# Reading a LexA surface through one binder's mutations

The patch of LexA repressor that this binder covers is a mix of greasy and charged ground. Nonpolar side chains from helices, strands and a loop form its middle, a tyrosine stands on one side, and acidic and basic residues are scattered around them. LexA is the bacterial protein that holds the SOS DNA-damage genes in check. The binder is an 88-residue minibinder, and each step below mutates the best design so far, called the running best. None of this has been checked at the bench: the structures and the outcomes alike are computed, not measured.

Target, LexA repressor: MKLSALEQSTLDYIIETIDQQGYPPSVRDIQRALGFKSTSTVYHCLQRLDTEGYIHKEDGKSRTIRVLKMSDWTKTKVPIIGKVTAVVPILDVENYEGYVNFVADSIGCDQSNLFALKVSGPSMIEVGIMDGDVVIVDRRDWAEDGDIVVAMLGDEVMVRTFYRETGRVRLQPENRLMSPIYAEELSILGKVVACMRIY

Starting binder: ESEAERRLRRVERRFERSLRRLVRRGEITERQRRRAERAARRIRRQFERVIDRLDPEDIEQVYEFALFVLIQLVKQGSENLSLLLTGR

In silico complex, binder last:
């Protein structure tokens, strides 16, 4: 069931207040900020928010409000699922190293399609992707010329720049000491849309 | 059944539907479909060993990627369907 405009405004104020001062507003703070005629209206809004699972509050303690449905940072998580290397397997779920935060909307991607891989080796150094970097990948099975892709050729997985040529695909390393790979068929696992490096 | 387990099963059902569609189109055989489903179950068991270290949403995303790669391996005619996705 959707929140009323008043209930939504109350939730927004609670979130903003916690963000600004580090603790939740009192009932009186909410009343004043939102122009309620009485504190009984505030209590009804808080009860609705609690019942619907947007907040949690402890009975008898007015400043114990915790927000439950605004964890925006978890909506930006991109799991680091493995490494891109010439050696399979790429997926290492037992050694899961966590996630990076990246907002998919900033580049027009669906957050649920993003994954991250650690880069190994020097193949892309001339576009600034270095050994140990984390690349953010938009999961897809197609590519366009100039896309930096995660590609699978046989049982090998690699990061290269993709070009379609007459009768073949060229997987171009961005390293002048390395030669392109040519293939008539390959699988695209996704497009690299960002690169992150933590010092 | 935990939330993470429900999410993994939901992804697996979508994967199974995708495989059946590929069989109907003649892109893979029924034998390949059955082998792919067995591989997916092996992969899911690996995820279940680490289920406590991932939020249900994260584990769903990673499993979906794993099954996406498995579809690519099946379409290539690979004989080792779990090689890329299971290092254990």
């Amino acid at each position: 069931m959707k929140l009323s405009a008043l209930e939504q405004s109350t939730l927004d104020y609670i979130i903003e207040t916690i963000d600004q001062q580090g603790y939740p507003p009192s009932v009186r703070d909410i009343q004043r900020a939102l122009g309620f005629k009485s504190t009984s209206t505030v209590y009804h809004c808080l009860q609705r928010l609690d019942t619907e699972g947007y907040i949690h509050k402890e009975d008898g303690k007015s400043r114990t409000i915790r927000v439950l449905k605004m964890s925006d940072w978890t909506k930006t998580k991109v799991p680091i699922i493995g490494k891109v290397t010439a050696v399979v397997p790429i997926l290492d779920v037992e050694n899961y190293e966590g996630y990076v935060n990246f907002v998919a909307d900033s580049i027009g991607c669906d957050q649920s399609n993003l994954f991250a891989l650690k880069v190994s080796g020097p193949s892309m150094i001339e576009v600034g992707i270095m050994d140990g970097d984390v690349v953010i990948v938009d999961r897809r099975d197609w590519a366009e010329d100039g896309d930096i892709v995660v590609a699978m050729l046989g049982d090998e997985v690699m990061v290269r720049t993709f070009y379609r040529e007459t009768g073949r695909v060229r997987l171009q390393p961005e390293n002048r000491l390395m030669s392109p790979i040519y293939a008539e068929e390959l699988s695209i696992l996704g497009k690299v849309v960002a690169c992150m490096r933590i010092y | 059944e935990s939330e993470a387990e429900r999410r993994l099963r939901r992804v697996e059902r979508r994967f199974e539907r995708s495989l059946r569609r590929l069989v109907r189109r003649g892109e893979i055989t029924e034998r390949q479909r059955r082998r792919a489903e067995r591989a997916a179950r092996r992969i899911r068991r690996q995820f279940e060993r680490v289920i406590d270290r991932l939020d249900p949403e994260d584990i769903e995303q990673v499993y979906e990627f794993a099954l996406f790669v498995l579809i690519q391996l099946v379409k290539q005619g690979s004989e080792n369907l779990s090689l890329l996705l299971t290092g254990r």

In the starting model, the binder's helix 3 does much of the work. F65 sits against the target's I81, I90 and F115, while F68 lies over R139, R140, D141 and L189. V69 and L73 reach M152, and Q72 and Q76 meet S187. E64 forms a salt bridge with R139. Helix 2 contributes F47, against L91 and V93, and R49, which pairs with E94. In the loop between these helices, L54 touches Y96 and D55 pairs with K77, as does D58 at the start of helix 3.

## Step 1: F68L and L73M

What happens when two nonpolar residues of helix 3 are exchanged for other nonpolar residues?

Prediction: the double mutant is predicted to bind far worse, so the running best is unchanged. F68 had covered R139, R140, D141 and L189, and L73 had touched M152; with L68 and M73 the model finds no placement it trusts. Leucine is smaller than phenylalanine and has no ring, which may leave the patch around R139 poorly covered, though the pair cannot be separated here.

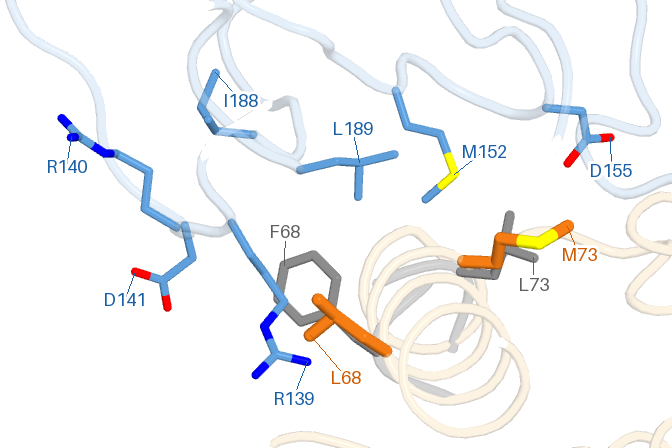
F68L and L73M near target residues R139, R140, D141, M152 and L189, with the old side chains in gray, the new ones in orange and the target in blue. Only one of the repeated predictions is pictured each time, with dashes for its possible hydrogen bonds; the discussion ignores those that don't recur across predictions.

## Step 2: F68W and V69E

Would a larger aromatic at 68, next to a new acid at 69, suit the target?

Prediction: predicted affinity falls sharply, and the running best stays as it was. V69 had rested on M152 and L189, both nonpolar, and again no reliable pose emerges. A negative charge at 69 probably suits those neighbors badly, but the larger ring at 68 could be equally to blame.

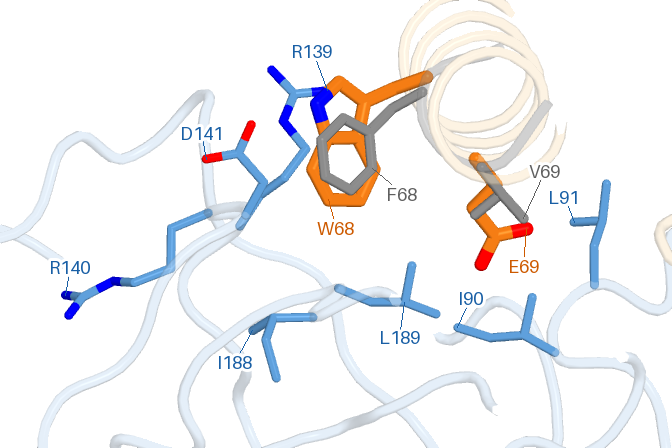
F68W and V69E near target residues L91, R139, R140, D141 and L189.

## Step 3: V50I and A66L

Can extra nonpolar bulk help, with one mutation on helix 2 and the other on helix 3?

Prediction: the change is predicted to be tolerated, with affinity about level, and it is not carried forward. I50 now meets V93 where V50 had met E94, and L66 gains a firm contact with L91. Meanwhile D58 loses its salt bridge with K77, and L84 lets go of V88. The added greasy contact may simply be offset by these losses.

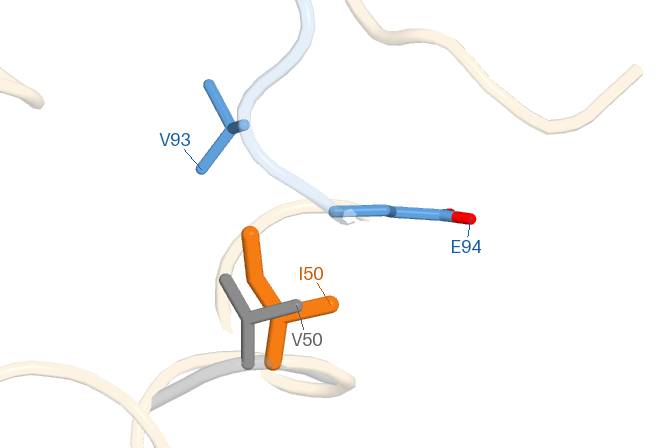
V50I near target residues V93 and E94.

## Step 4: L54I and D58H

What if the loop leucine is reshaped and the acid at the start of helix 3 becomes histidine?

Prediction: no real change in predicted affinity, so the running best keeps L54 and D58. I54 touches Y96 just as L54 did. H58 gives up the salt bridge with K77 but hydrogen-bonds to that residue's backbone and to Y96, and also contacts P79 and Y99. New polar contacts may roughly repay the lost charge pair.

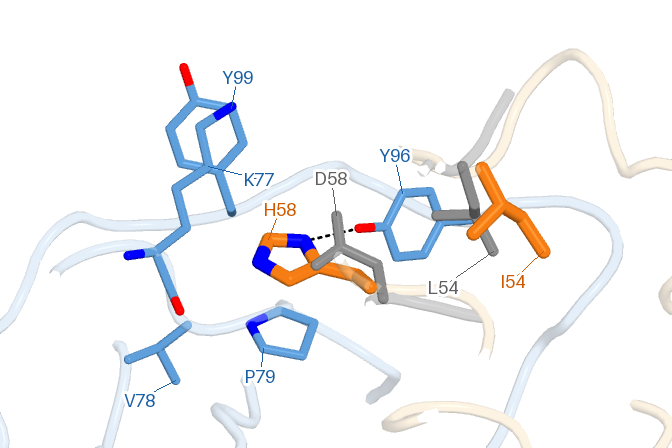
D58H and L54I near target residues K77, P79, Y96 and Y99.

## Step 5: F47H and T86P

Does a more polar ring on helix 2, together with a proline in the C-terminal loop, change the outcome?

Prediction: this pair is predicted to bind better, and both mutations enter the running best. H47 keeps V93 but drops L91, while P86 has no lasting contact. Elsewhere V69 picks up L91, V62 reaches Y96 and L73 reaches V87, although V50 loses E94 and L84 loses V88. The gain may come from this rearrangement, but the contacts do not show which mutation drives it.

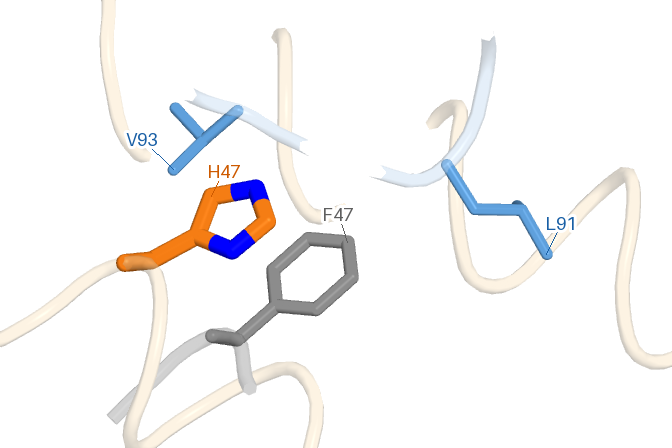
F47H near target residues L91 and V93.

## Step 6: Q46D, Q61W and E64K

How does the interface take a new acid on helix 2, plus a tryptophan and a reversed charge on helix 3?

Prediction: the triple mutant is less likely to bind, by the model, and the running best stands. W61 actually gains contacts, reaching P79, I81 and F115 and hydrogen-bonding to the backbone of S112. But E64 had paired with R139, and K64 makes no steady contact. Placing a positive charge near an arginine is a likely reason for the loss, though the three mutations were not tested apart.

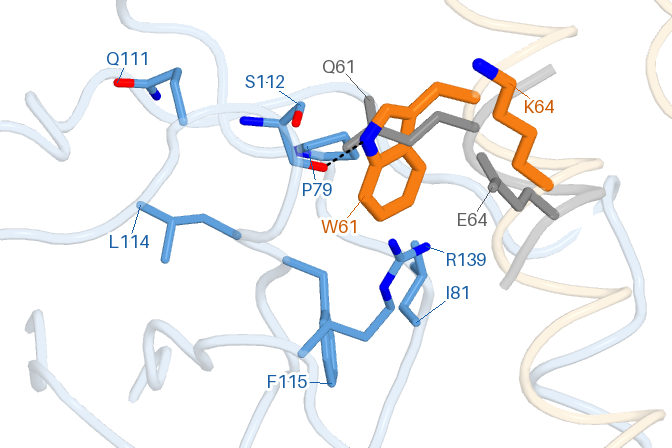
Q61W and E64K near target residues P79, I81, S112, F115 and R139.

## Step 7: H47Y, V50S and Q72L

What do a tyrosine and a serine on helix 2 do alongside a leucine on helix 3?

Prediction: together they are predicted to be severely damaging, and none is kept. H47 and V50 had both contacted V93, and Q72 had contacted S187 and L189. The model no longer offers a dependable pose. Serine is small and polar, so it may serve V93 poorly, but any of the three could be responsible.

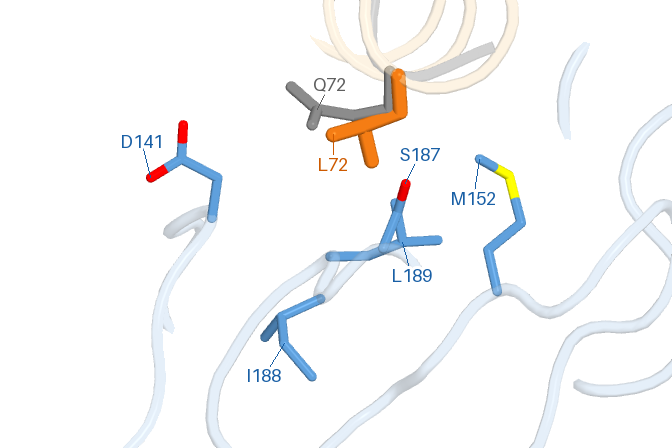
Q72L near target residues D141, M152, S187 and L189, with the variant laid onto the earlier design's pose.

## Step 8: I43L and D58P

Could proline replace the acid at 58, with a slight reshaping of helix 2 at 43?

Prediction: predicted affinity rises, and L43 and P58 join the running best. Position 43 only brushes L91 before and after. D58 loses its salt bridge with K77, and P58 rests on Y96 instead; P86 also gains contact with D92. A nonpolar residue beside the tyrosine ring may suit this spot, but I43L came along and shares any credit.

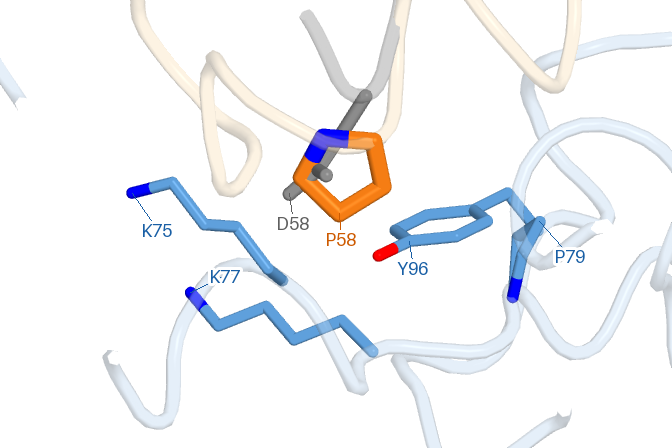
D58P near target residues K75, K77, P79 and Y96.

## Step 9: Q72F

Will an aromatic ring work in place of the glutamine on helix 3?

Prediction: this single mutation is predicted to be severely damaging, and Q72 stays. The contact list alone would not suggest it, since F72 keeps S187 and L189 and even adds D141. However, the whole pose shifts, and one plausible reading is that the bulkier ring does not fit here.

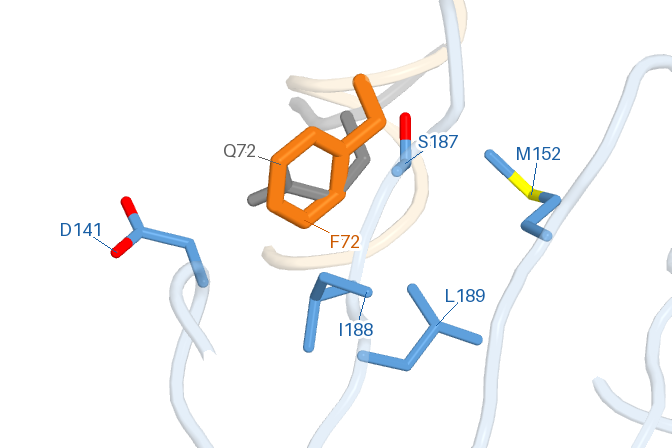
Q72F near target residues D141, M152, S187 and L189.

## Step 10: L73I and L84N

Does the exact shape at 73 matter, and does the C-terminal loop need a leucine at 84?

Prediction: the two mutations are predicted to be tolerated, with affinity about the same, and the running best does not change. I73 holds V87 and M152 as L73 did. L84 had only light contact with the target, and N84 has less. Isoleucine matches leucine in size and greasiness, which probably explains why little is disturbed at 73.

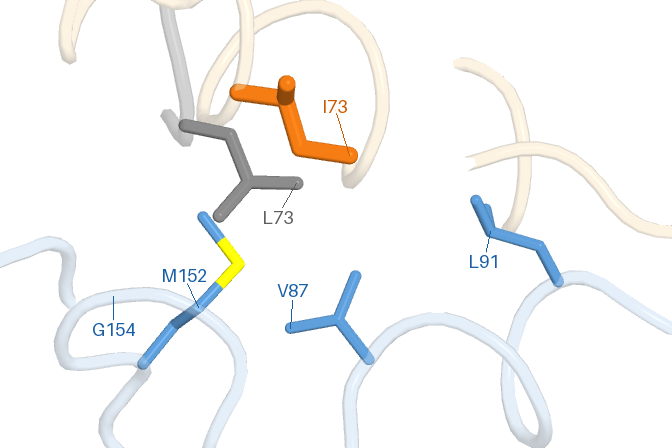
L73I near target residues V87, L91 and M152.

## Step 11: Q46R and P58Q

What if helix 2 gains a positive charge while position 58 turns polar again?

Prediction: predicted affinity holds about steady, so Q46 and P58 remain. R46 forms salt bridges with D92 and E94, where Q46 had only grazed V93. Q58 swaps Y96 for K77, V62 also loses Y96, F65 loses I90, and the pose shifts. The new charge pairs may be balanced by the lost nonpolar contacts.

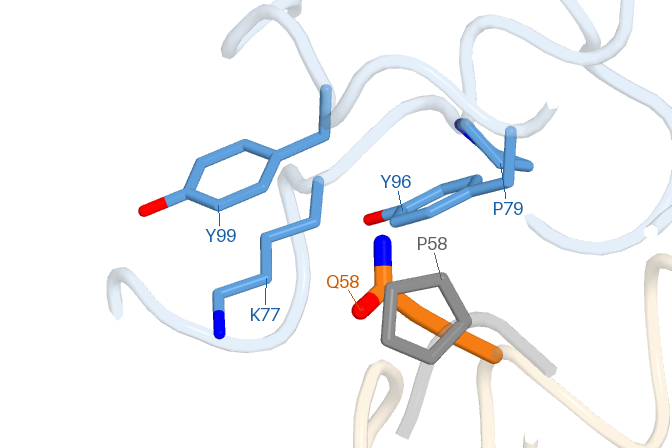
P58Q near target residues K77, P79, Y96 and Y99.

## Step 12: F68Q

Can a polar side chain stand in for the phenylalanine at 68, with nothing else changed?

Prediction: the mutant is predicted to bind far worse, and F68 is retained. Q68 still touches R139 and hydrogen-bonds to the backbone of L189, but contact with R140 and D141 goes and the pose shifts. Glutamine has no ring and little nonpolar surface, so one hydrogen bond probably cannot make up for what F68 supplied.

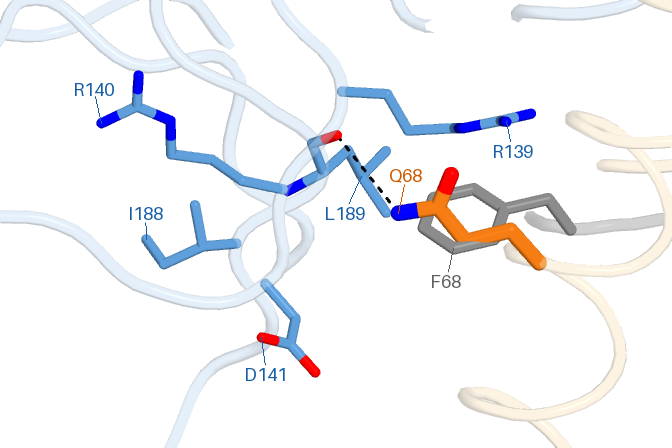
F68Q near target residues R139, R140, D141 and L189.

## Step 13: R6K

Does trading one basic residue for another on helix 1 matter?

Prediction: hardly at all; predicted affinity is about unchanged, and R6 stays. Neither side chain makes steady contact with LexA, and the positive charge is the same, so little change is to be expected.

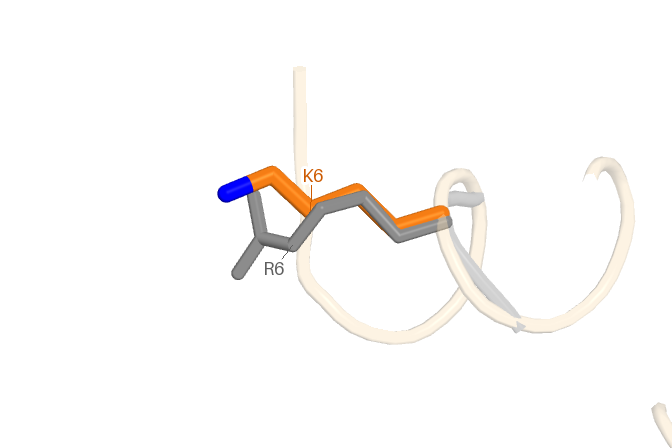
R6K, with the old binder laid onto the new pose; no target residue is close enough to be drawn.

## Step 14: L54I

The loop isoleucine returns, now alone and with P58 nearby. What does it do?

Prediction: it is predicted to be advantageous, and I54 enters the running best. Both leucine and isoleucine touch Y96, so the contacts do not explain the gain. The two differ only in shape, and the surroundings have changed since step 4, when I54 came with H58.

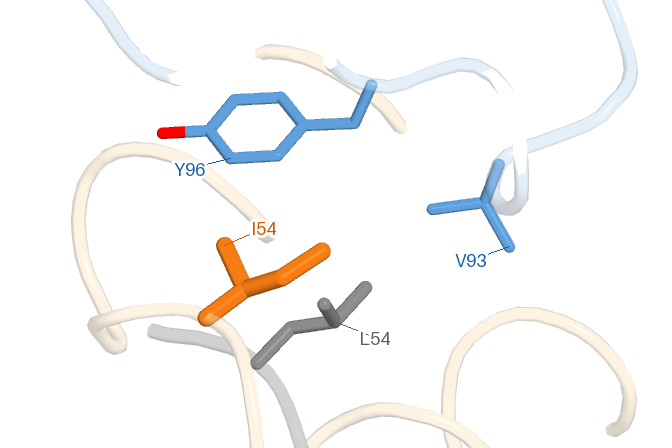
L54I near target residues V93 and Y96.

## Step 15: Q46R, I59L and S78E

What follows from an arginine on helix 2, a leucine on helix 3 and an acid in the loop after it?

Prediction: predicted affinity increases, and all three mutations are carried forward. R46 forms a salt bridge with D92, L59 lightly touches V93, and V62 gains contact with V93. E78 meets nothing on the target. Pairing a positive charge with an acid is a sensible reason for the gain, though the step does not isolate it.

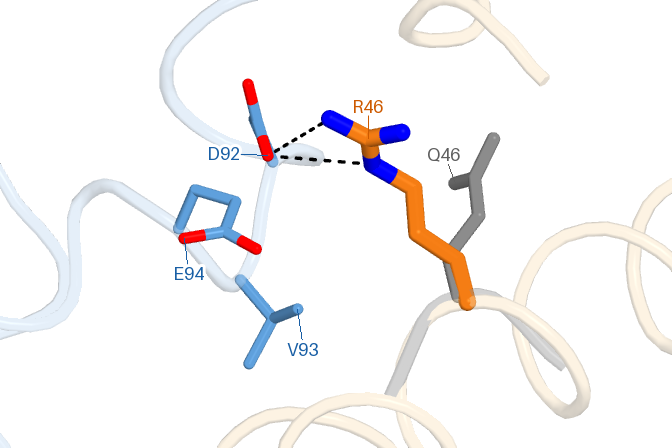
Q46R near target residues D92, V93 and E94.

## Step 16: R53K

Is lysine as good as arginine near the end of helix 2?

Prediction: by the model, it is about as likely to bind, and the running best keeps R53. K53 loses the salt bridge with E94, but R46 picks that residue up. One positive charge may be covering for another.

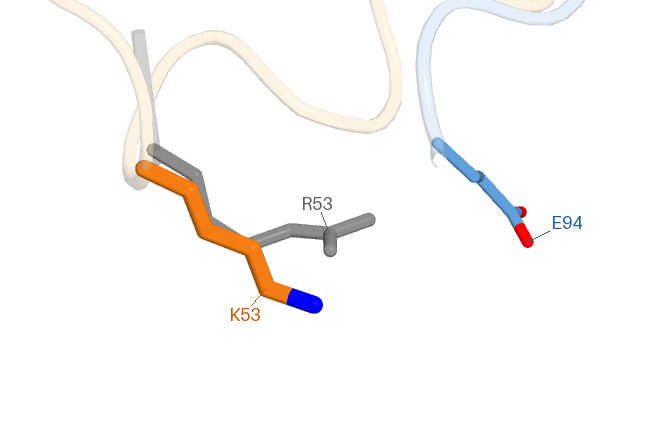
R53K near target residue E94.

## Step 17: R10S and H47F

What if the original phenylalanine comes back at 47, with a serine on helix 1?

Prediction: predicted affinity is essentially flat, so R10 and H47 stay. Position 10 makes no steady contact either way, and F47 meets V93 as H47 did. D55 loses its salt bridge with K77, Q61 its hydrogen bond to that residue's backbone, and V62 its hold on V93. Either aromatic ring seems able to serve V93.

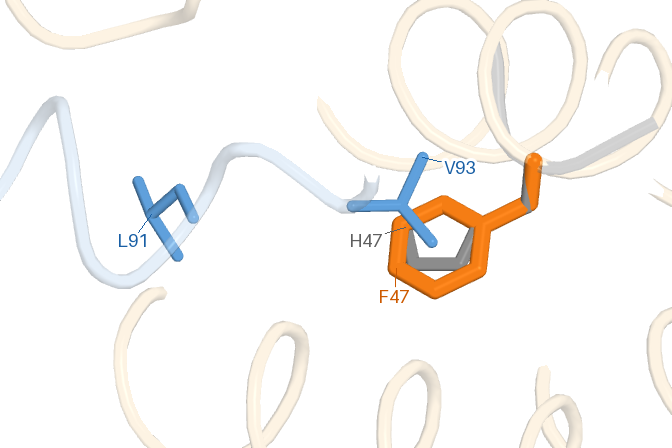
H47F near target residues L91 and V93.

## Step 18: F65M and L85I

Can a flexible, nonaromatic side chain replace the phenylalanine at 65, with a small change at 85?

Prediction: the pair is predicted to bind worse, and neither mutation is kept. M65 retains I81 and F115 and gains R139, but loses I90. I85 gives up the light contacts L85 had with V88 and L91, and V62 loses P79. Without its ring, position 65 may fill this nonpolar pocket less well, though L85I could contribute.

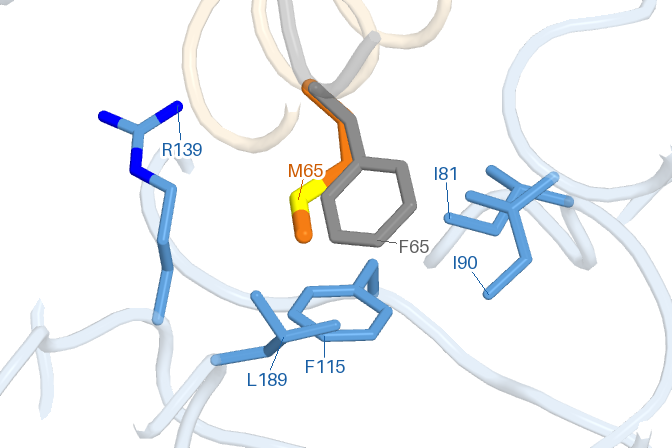
F65M near target residues I81, I90, F115 and R139.

## The final design

The overall best is the design from step 15. It carries Q46R, F47H, I43L, L54I, D58P, I59L, S78E and T86P, is predicted to bind far better than the start, and has a confidently modelled interface.

Final binder: ESEAERRLRRVERRFERSLRRLVRRGEITERQRRRAERAARRLRRRHERVIDRIDPEPLEQVYEFALFVLIQLVKQGEENLSLLLPGR

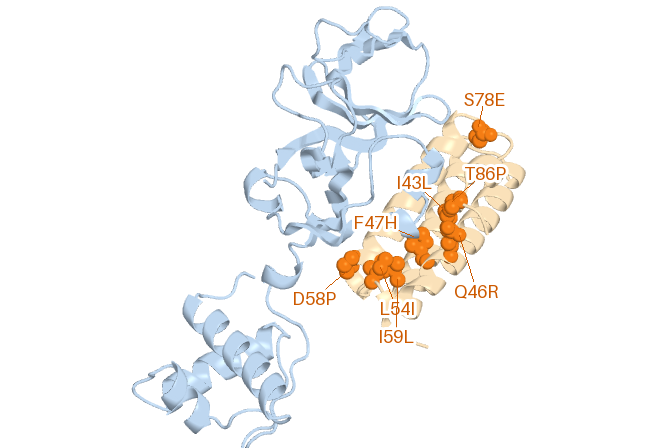
The whole final complex, with the target in pale blue, the binder in pale orange and the side chains that differ from the start as orange spheres.

## What this surface wants from a binder

The predictions favor a helix that lays aromatic and nonpolar residues across the middle of the patch. Position 68 is the clearest case. Phenylalanine there covers R139, R140, D141 and L189; glutamine alone is predicted to be severely damaging, and leucine and tryptophan both appear in failed pairs. Position 65 also seems to want phenylalanine, against I81, I90 and F115, though methionine was tried only alongside L85I. Position 69 faces L91 and L189, where a nonpolar residue looks right and an acid looks risky. Position 73 accepts leucine or isoleucine against M152.

Position 72 is best left as glutamine beside S187 and L189. Phenylalanine alone is predicted to bind far worse there, and leucine was part of a failed triple.

Around the edge, charge should oppose charge. An acid at 64 suits R139, and a lysine there was part of a losing step. Basic residues at 46 and 53 suit D92 and E94, with lysine tolerated at 53. D55 pairs with K77, but it was never mutated, so its value is inferred from contact alone.

Near Y96, the predictions favor isoleucine at 54 and, less certainly, proline at 58. Position 47 takes histidine or phenylalanine against V93 about equally well. What to avoid is a polar side chain at 68, extra bulk at 72, and a charge facing its own kind.